The target is venom allergen-1, a protein from mosquitoes of the subfamily Culicinae, and the sequence here may cover only one domain of it. The site combines exposed strand with neighbouring helices and loops, mixing greasy and charged side chains. The binder is a 121-residue nanobody. Every structure and outcome below is a computer prediction, not a measurement.

Target sequence: MKSIFAIVTFLAAISLTHETQITTYYFPNYYCNPSLCQGSGPHVACTPPNPFGASCYGKQPQMVIMTAELRAQILDYHNRQRSLLASGKLPGYLPAAKMPTLQWDLELQYLAEANARSCEYGHDKCRNTNWSKYVGQNIGVLRFFGLKITKQESMKYFMDAWFNEYAYAHPYVDSYPKHYNGPQIGHFTQIVSDRTIKIGCGMVTYNTYNGDLWTNDYFVCNYSFTNIIGQPAYTKGAAASQCSKGPSLTYPGLCN

Starting nanobody: QVQLVESGGGLVQAGGSLRLSCTASGYKPSSMTSAWYRQAPGKERELVAAIKNKDNINYADSVKGRFTISRDNTKNTVSLQMDSLKPEDTAVYYCNALKLSNKDMEIYLFWGQGTQVTVSS

Predicted starting complex, target first:
């Protein structure tokens, strides 16, 4: 877990004469700072679910452990799809001049997990960090019963559903709409935002009863830059032609 | 409540054919993406074929040219015609259906209980 500030815990203060940053989160003090949200709070981590929110009561909620394998799956999915667009291979979309390769961020994951632990489908009011005041978010809930599916399968259903919005998003990628009544497009534009460079996700699974025992996977991904009304999702141009640190060797069309 | 029931499985010799059917109640298959998956013992479940509409059909590479997915909206069925069957096609075949809510990312996934297909050499 990434720590932005060292907070000396009771054990660290008793046991050591020097400051340590390994056990410290900021907490609740940092995320409760009103200036962090620029007036749009409360912050999702100011009083986060502990361990789960009231809407999880009676639903046997479980945090999905975001293993290295699951993180790699999510990253690779995003970077392959960003590569598809940036290299000019997504039908209807021009190539991207400076699409970054996404990297995982543990703070964005922590904040996504705080939302997921609410068991309430919806965007939190604020998920800002000290280093990003424009954190974006994709969310979804997958509901099923009977046959079990793996969390890898579950996450793929979400990411496919988000990315497949490309079929409707083409007219809007140059200027994100303010008043829009068509099919959803914002999950796709979030995925292909060239101002986002980091991602972190979390998932909670819980049960509901409606004639059958339903499993509900609530998946939340945070992105370091959000959709902005009136602004483009990405800069068009020859693939990777404006990469300040050169093109990616792993994902064609992306920047290092 | 949506329920999916598979039928048409059984034992067949290599080179033969089978037609699987998945009958839905509670929802029309035409309003969903429907798919067939299979799982052999000790293996991960894999997609075989998926259909959203006549212009949006996808097949696993291992079955292209041999299997055909189709939908009959008057019978609320999704079928998988399996020709030129091989022993490696032996598996439990599951149908599923996926409904995406219009404005929200609320995804409902429904599964059948599966039907056994056994291809003898």
């Amino acid at each position: 877990m990434k720590s932005i500030f060292a907070i000396v815990t009771f054990l660290a203060a008793i046991s050591l004469t020097h400051e340590t940053q390994i056990t410290t989160y900021y907490f609740p003090n940092y995320y409760c700072n009103p200036s962090l949200c620029q007036g749009s709070g409360p912050h999702v981590a100011c009083t986060p679910p502990n361990p789960f929110g009231a809407s999880c009561y009676g639903k046997q909620p479980q945090m999905v452990i975001m293993t290295a394998e699951l993180r790699a799956q999510i990253l690779d999915y995003h970077n392959r799809q960003r590569s598809l667009l940036a290299s000019g291979k997504l039908p209807g979309y021009l190539p991207a001049a400076k699409m970054p390769t996404l990297q995982w961020d543990l703070e964005l994951q922590y904040l996504a997990e705080a939302n997921a632990r609410s068991c309430e489908y919806g965007h939190d009011k604020c998920r800002n960090t000290n280093w990003s005041k424009y954190v974006g978010q994709n969310i979804g809930v997958l509901r099923f019963f009977g046959l079990k599916i793996t969390k890898q399968e579950s996450m793929k259903y979400f990411m496919d559903a988000w990315f497949n919005e490309y079929a409707y998003a083409h007219p809007y990628v140059d200027s994100y709409p303010k008043h829009y009544n068509g099919p959803q497009i914002g999950h796709f534009t979030q995925i292909v935002s060239d101002r986002t460079i980091k991602i972190g996700c979390g998932m909670v699974t819980y049960n509901t009863y409606n004639g059958d025992l339903w499993t509900n996977d609530y998946f939340v991904c945070n992105y370091s830059f959000t959709n902005i009304i009136g602004q483009p999702a990405y800069t068009k141009g020859a693939a990777a032609s404006q990469c300040s640190k050169g093109p990616s060797l792993t994902y064609p069309g992306l920047c290092n | 409540q949506v329920q999916l029931v598979e039928s048409g499985g059984g034992l067949v010799q290599a080179g033969g054919s089978l037609r699987l059917s998945c009958t839905a109640s509670g929802y029309k298959p035409s309003s969903m993406t429907s798919a067939w998956y299979r799982q052999a013992p000790g293996k991960e479940r894999e997609l075989v074929a998926a259909i959203k509409n006549k212009d949006n059909i996808n097949y696993a590479d291992s079955v292209k040219g041999r299997f055909t997915i189709s939908r009959d909206n008057t019978k609320n069925t999704v079928s998988l015609q399996m020709d030129s069957l091989k022993p490696e096609d032996t598996a439990v075949y599951y149908c599923n259906a996926l409904k995406l809510s219009n404005k929200d990312m609320e995804i409902y996934l429904f599964w059948g209980q599966g039907t056994q297909v056994t291809v003898s050499s």

Numbering runs sequentially along each chain, not by an antibody scheme. At the start, the binder's CDR3 loop pairs backbone to backbone with target strand residues V141 and R143, through M105, I107 and L109. Its framework joins in, with R45 forming a salt bridge to target E153 and W111 resting on target L147 and I149. Each candidate makes one or more swaps in the running best and is compared with it.

## Candidate 1: along CDR3

With D104S, I107L, L109I and F110W, the modelled interaction gets much weaker. No reliable pose emerges, so there are no new contacts to inspect. Originally, I107 lies against target L142 and F158, L109 against F144, I149 and Y157, and F110 against W214. Mostly conservative swaps can still reshape such a surface, though none can be blamed alone. The starting design stays.

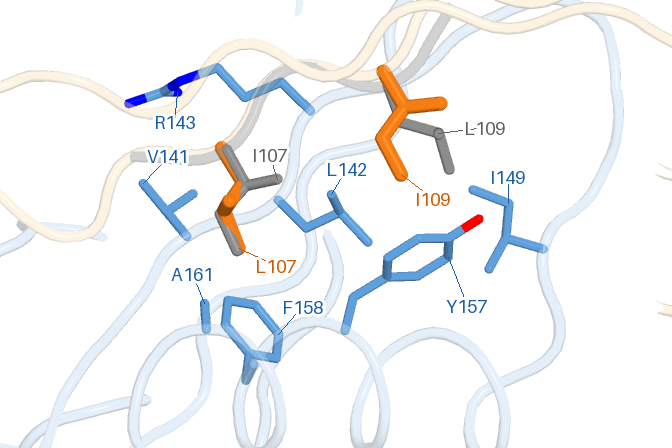
Swaps I107L and L109I near target L142, I149, Y157 and F158, with old side chains gray, new ones orange and target residues blue. Here and below, any dashes link polar atoms that lie close in one sampled model; the text counts only contacts that most of the models share.

## Candidate 2: an aromatic in CDR2

N53F makes the nanobody more likely to bind, by the model. The asparagine has no consistent partner, whereas the phenylalanine settles against target N164, A167 and Y168. The ring probably helps by covering helical surface that the small polar side chain cannot. Binder K52 also ends up near the like-charged target K156. This becomes the running best.

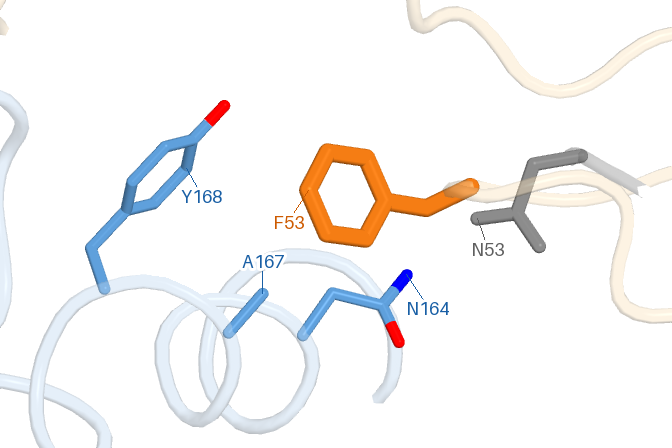
N53F with target N164, A167 and Y168, the old binder laid onto the new pose.

## Candidate 3: moving an acid

Pairing N58E with D104T strengthens the modelled interaction, and both carry forward. CDR2 position 58 makes no lasting contact before or after. In CDR3, T104 keeps the aspartate's contact with target Y121 and adds a backbone hydrogen bond to Q184. That bond may contribute, but the two swaps are not separated.

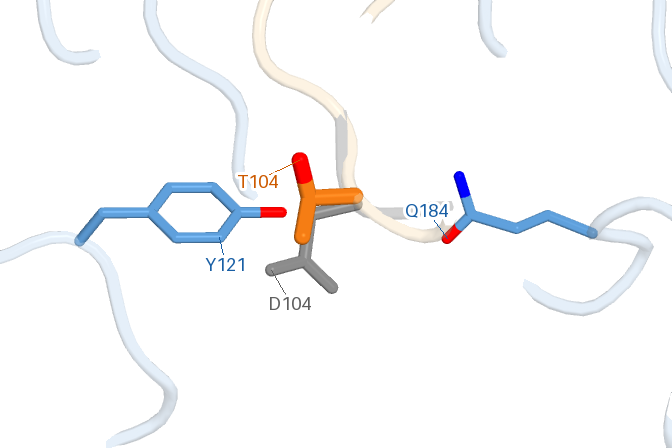
D104T beside target Y121 and Q184.

## Candidate 4: polar replacements

F53K and I107N leave the binder far less likely to bind, by the model. K53 only grazes target Y168, giving up the ring's hold on the helix. N107 keeps the backbone bonds to target V141 and R143 but loses the side-chain contact with L142 and F158. Strand pairing alone seems insufficient once hydrophobic cover goes from both places. Neither swap is kept.

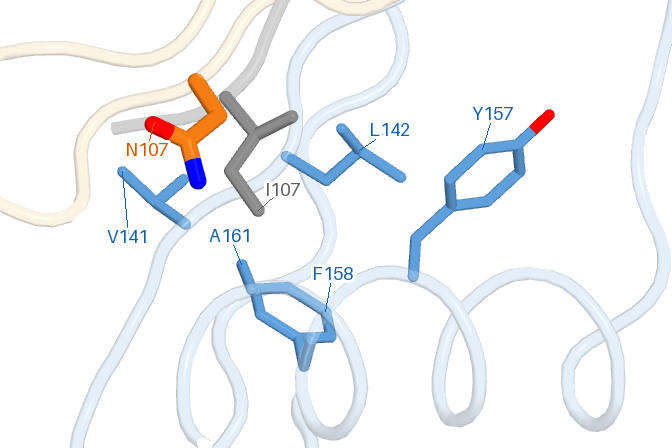
I107N among target V141, L142, Y157 and F158.

## Candidate 5: branching and charge

The modelled interaction weakens sharply with L98I, K103R, E106T and L109I, all in CDR3. I98 still touches target Y157, and R103 makes a backbone bond to Q184. However, T106 cannot form the glutamate's salt bridge with target R143, and I109 trades F144 for L142. The lost charge pair and shifted packing are plausible causes. The running best stands.

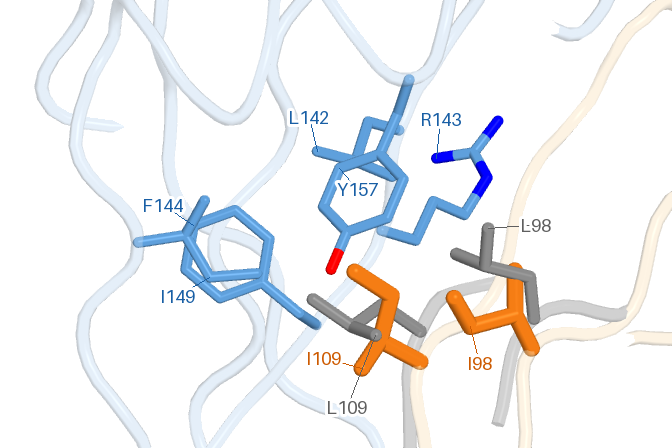
L109I and L98I near target L142, F144, I149 and Y157.

## Candidate 6: across two loops

K52N, K103N, M105S and I107L leave the modelled interaction about the same. N52 removes the positive charge near target K156, and N103 rests on Q184. S105 exchanges methionine's broad packing for hydrogen bonds to target H187 and the I139 backbone, while L107 additionally reaches Y157 and A161. Gains and losses may cancel, and nothing carries forward.

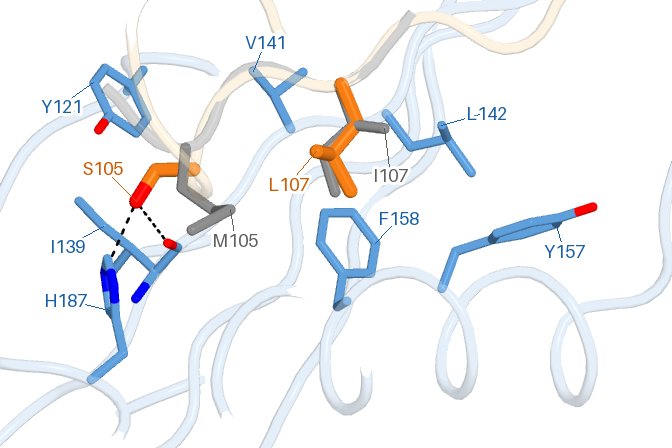
M105S and I107L with target Y121, I139, L142, F158 and H187.

## Candidate 7: proline and isoleucine

After K54P and F110I, binding is much less likely, by the model. CDR2's K54 only brushes target Y166 and A167, and proline loses even that. In CDR3, F110 sits against target F145 and W214, while isoleucine finds no stable partner. Losing this aromatic cluster is a likely cost, although proline may also distort CDR2. Both are dropped.

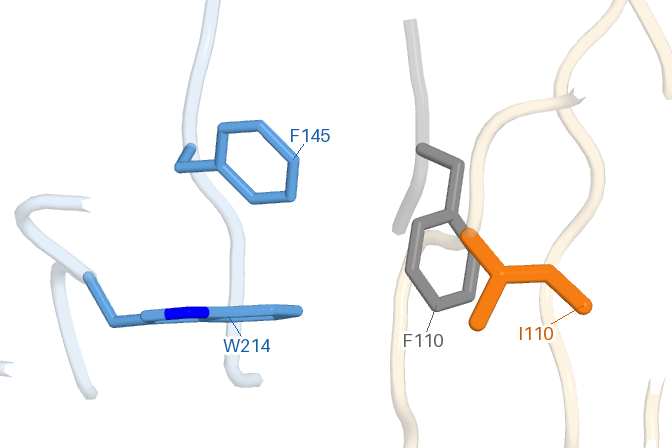
F110I next to target F145 and W214.

## Candidate 8: branched neighbours

M105V with E106I makes little difference to the modelled interaction. V105 keeps the backbone bonds and still meets target G140 and W162, but not A161 or H187. I106 gives up the salt bridge to target R143 and leans on Y121 and V141. That bridge therefore looks replaceable, which cautions against blaming it alone for candidate 5. The running best is unchanged.

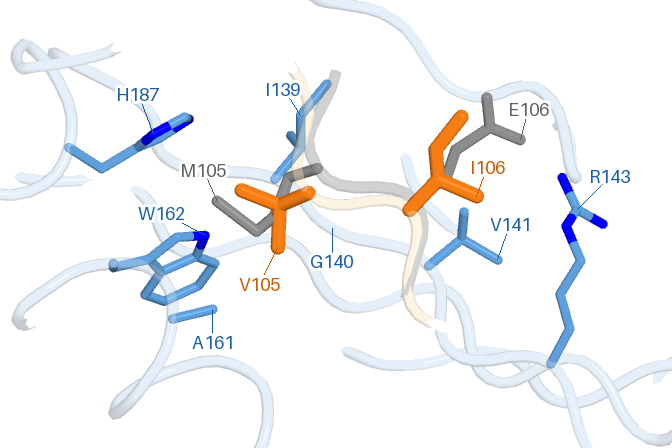
M105V and E106I with target G140, V141, R143, W162 and H187.

## Candidate 9: mostly larger side chains

Combining F53W, N96R, L98V and K103R weakens the modelled interaction greatly. The model cannot place the binder with confidence. In the running best, N96 hydrogen bonds to target Y157 and L98 presses against it, so a long arginine and a shorter valine could upset that fit. Tryptophan might also crowd position 53. These remain guesses, and the swaps are discarded.

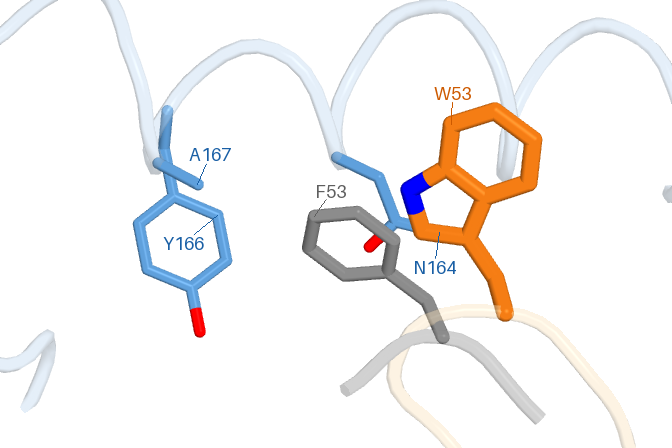
F53W by target N164, Y166 and A167.

## Candidate 10: a pair of arginines

L109R and F110R make binding far less likely, by the model. No dependable pose remains. The original residues cover target F144, F145, I149, Y157 and W214, a largely hydrophobic surface. Burying positive charges there, close to target R143, would be expected to cost a good deal. The running best holds.

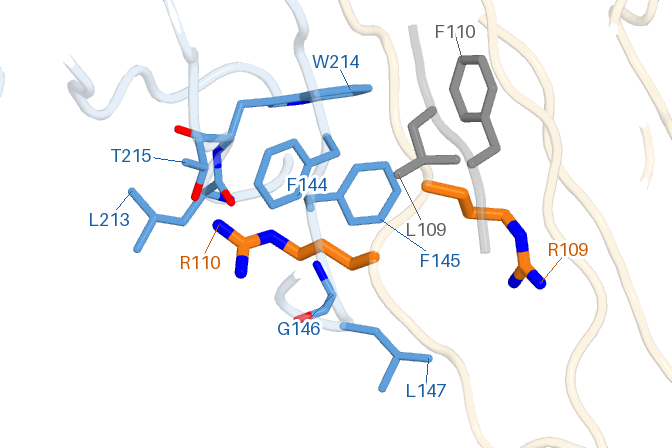
L109R and F110R near target F144, F145 and W214, the variant laid onto the earlier design's pose.

## Candidate 11: an acid at 105

M105D on its own leaves the modelled interaction essentially level. The aspartate loses methionine's contacts with target G140, A161 and W162, but hydrogen bonds to Y121 and Q184 and keeps the backbone pairing with V141. This spot apparently accepts polar bonds in place of greasy packing. Methionine stays in the running best.

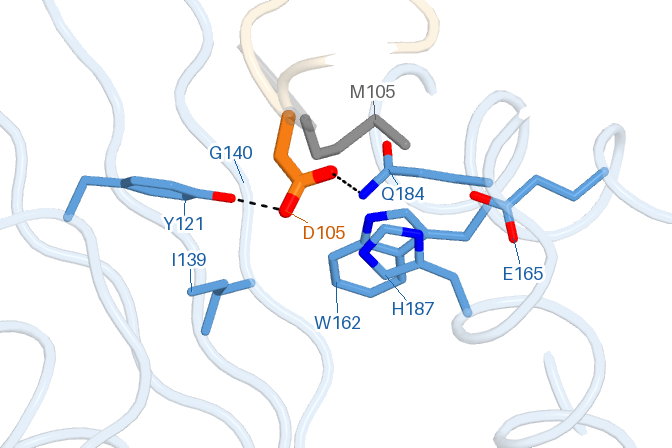
M105D among target Y121, W162, Q184 and H187.

## Candidate 12: isoleucine and glycine

A much weaker modelled interaction follows L98I and L109G, and both are dropped. The binder's position becomes too uncertain to read contacts from. Both leucines normally touch target Y157, and L109 also covers F144 and I149. Glycine would leave a gap and loosen the paired strand, though L98I may share the responsibility.

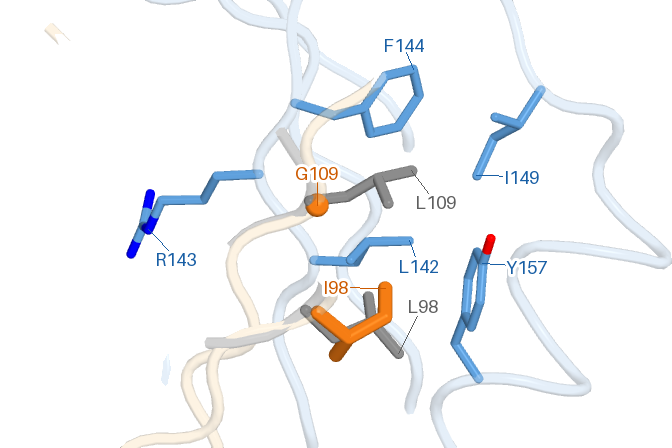
L109G and L98I with target F144, I149 and Y157.

## Candidate 13: a pair of leucines

K54L and I107L raise the likelihood of binding, by the model, giving a new running best. L54 skims target Y166 and A167 much as lysine does. L107 keeps the strand bonds and the contacts with target L142 and F158, and extends to A161. A fuller fit may help, but I107L also appears in candidates 1 and 6 without a gain and is never tested alone.

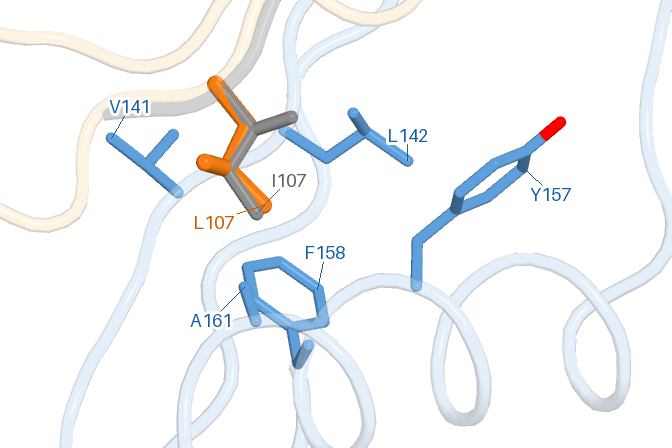
I107L against target L142, F158 and A161.

## Candidate 14: positions 53 and 103

With F53P and K103N, the modelled interaction gets weaker. Proline abandons the ring's contacts with target N164, A167 and Y168. N103 loses lysine's hydrogen bond to the target N181 backbone and only brushes Q184. A salt bridge appears between binder E58 and target K156, but evidently does not compensate. Given candidate 2, the missing ring is the likelier cause. Neither swap stays.

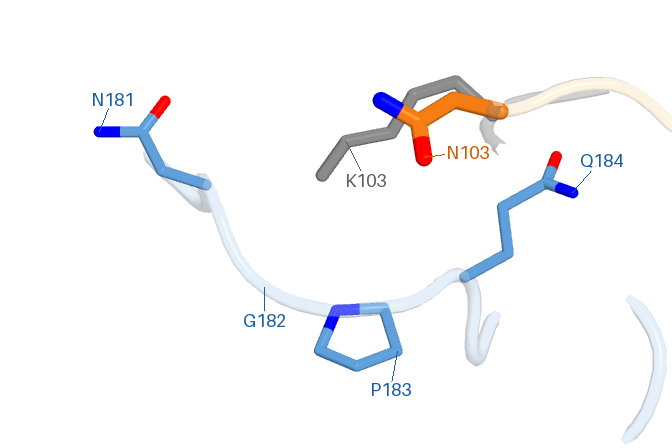
K103N near target N181 and Q184.

## Candidate 15: all three loops

S30R, K52N, L100R and M105D make the binder more likely to bind, by the model, and all carry forward. CDR1's R30 has no regular target contact, and N52 removes the like charge near target K156. Where L100 scarcely reaches target A161, R100 hydrogen bonds to its backbone and forms a salt bridge with E165. D105 retains only a contact with target Q184. Since M105D alone changes little earlier, the new charge pair and relieved repulsion are reasonable, unproven explanations.

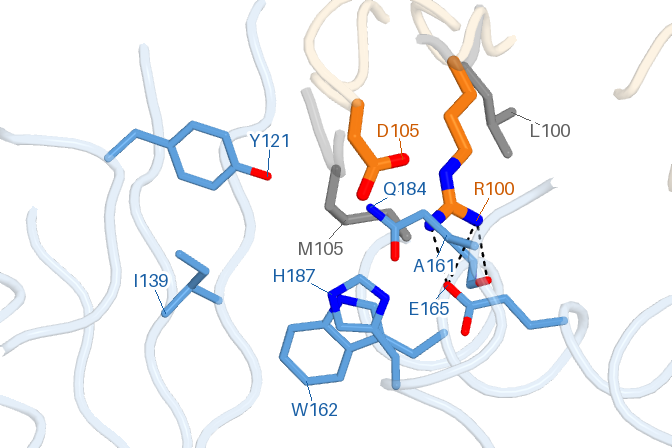
M105D and L100R with target A161, E165, Q184 and H187.

## Candidate 16: a leucine at 105

D105L leaves the modelled interaction roughly where it is. Leucine restores the backbone bonds to target Y121 and V141 and packs against G140, A161, W162 and H187, while binder Y37 loses its bond to Y157. The richer contacts at 105 bring no clear benefit, consistent with a tolerant position. Aspartate stays.

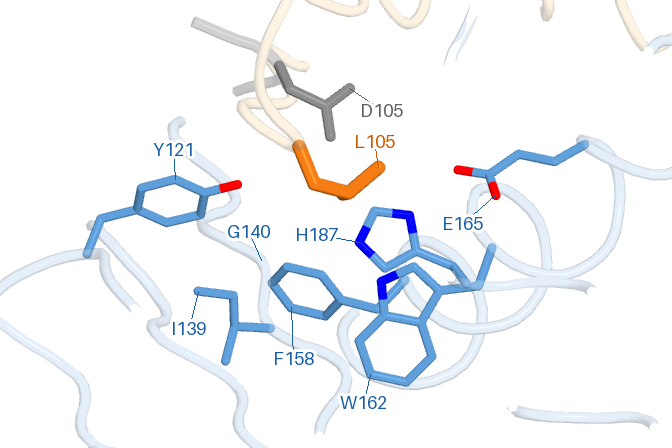
D105L among target Y121, G140, W162 and H187.

## What the target wants

The overall best is candidate 15, which by the model is far more likely to bind than the start. It carries S30R, K52N, N53F, K54L, N58E, L100R, D104T, M105D and I107L.

Final nanobody: QVQLVESGGGLVQAGGSLRLSCTASGYKPRSMTSAWYRQAPGKERELVAAINFLDNIEYADSVKGRFTISRDNTKNTVSLQMDSLKPEDTAVYYCNALKRSNKTDELYLFWGQGTQVTVSS

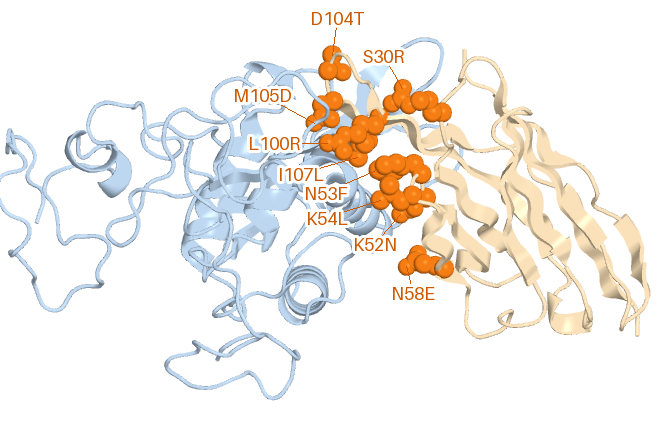
The whole final complex, target pale blue and binder pale orange, with side chains that differ from the start as orange spheres.

The predictions favor a CDR3 strand paired with target V141 and R143 and lined with hydrophobic side chains. That means leucine or isoleucine at binder 107 for target L142 and F158, leucine at 109 for I149 and Y157, and phenylalanine at 110 for F145 and W214. Binder N96 and L98 hold target Y157, while the unchanged framework residues R45, Y94 and W111 anchor the region from L147 to E153.

Along the target's helices, phenylalanine at binder 53 has the clearest support, lying against N164 and Y168. Complementary charges also feature in the best design, with binder R100 opposite target E165, E58 opposite K156, and a neutral residue at 52. Position 105 accepts either polar or hydrophobic side chains.

The predictions argue against removing the ring at 53, putting polar, charged or tiny residues on the hydrophobic positions of CDR3, and assuming that similar residues are interchangeable at 98, 109 and 110. Every candidate altering those last three positions is predicted to bind much more weakly, though each carries several swaps at once.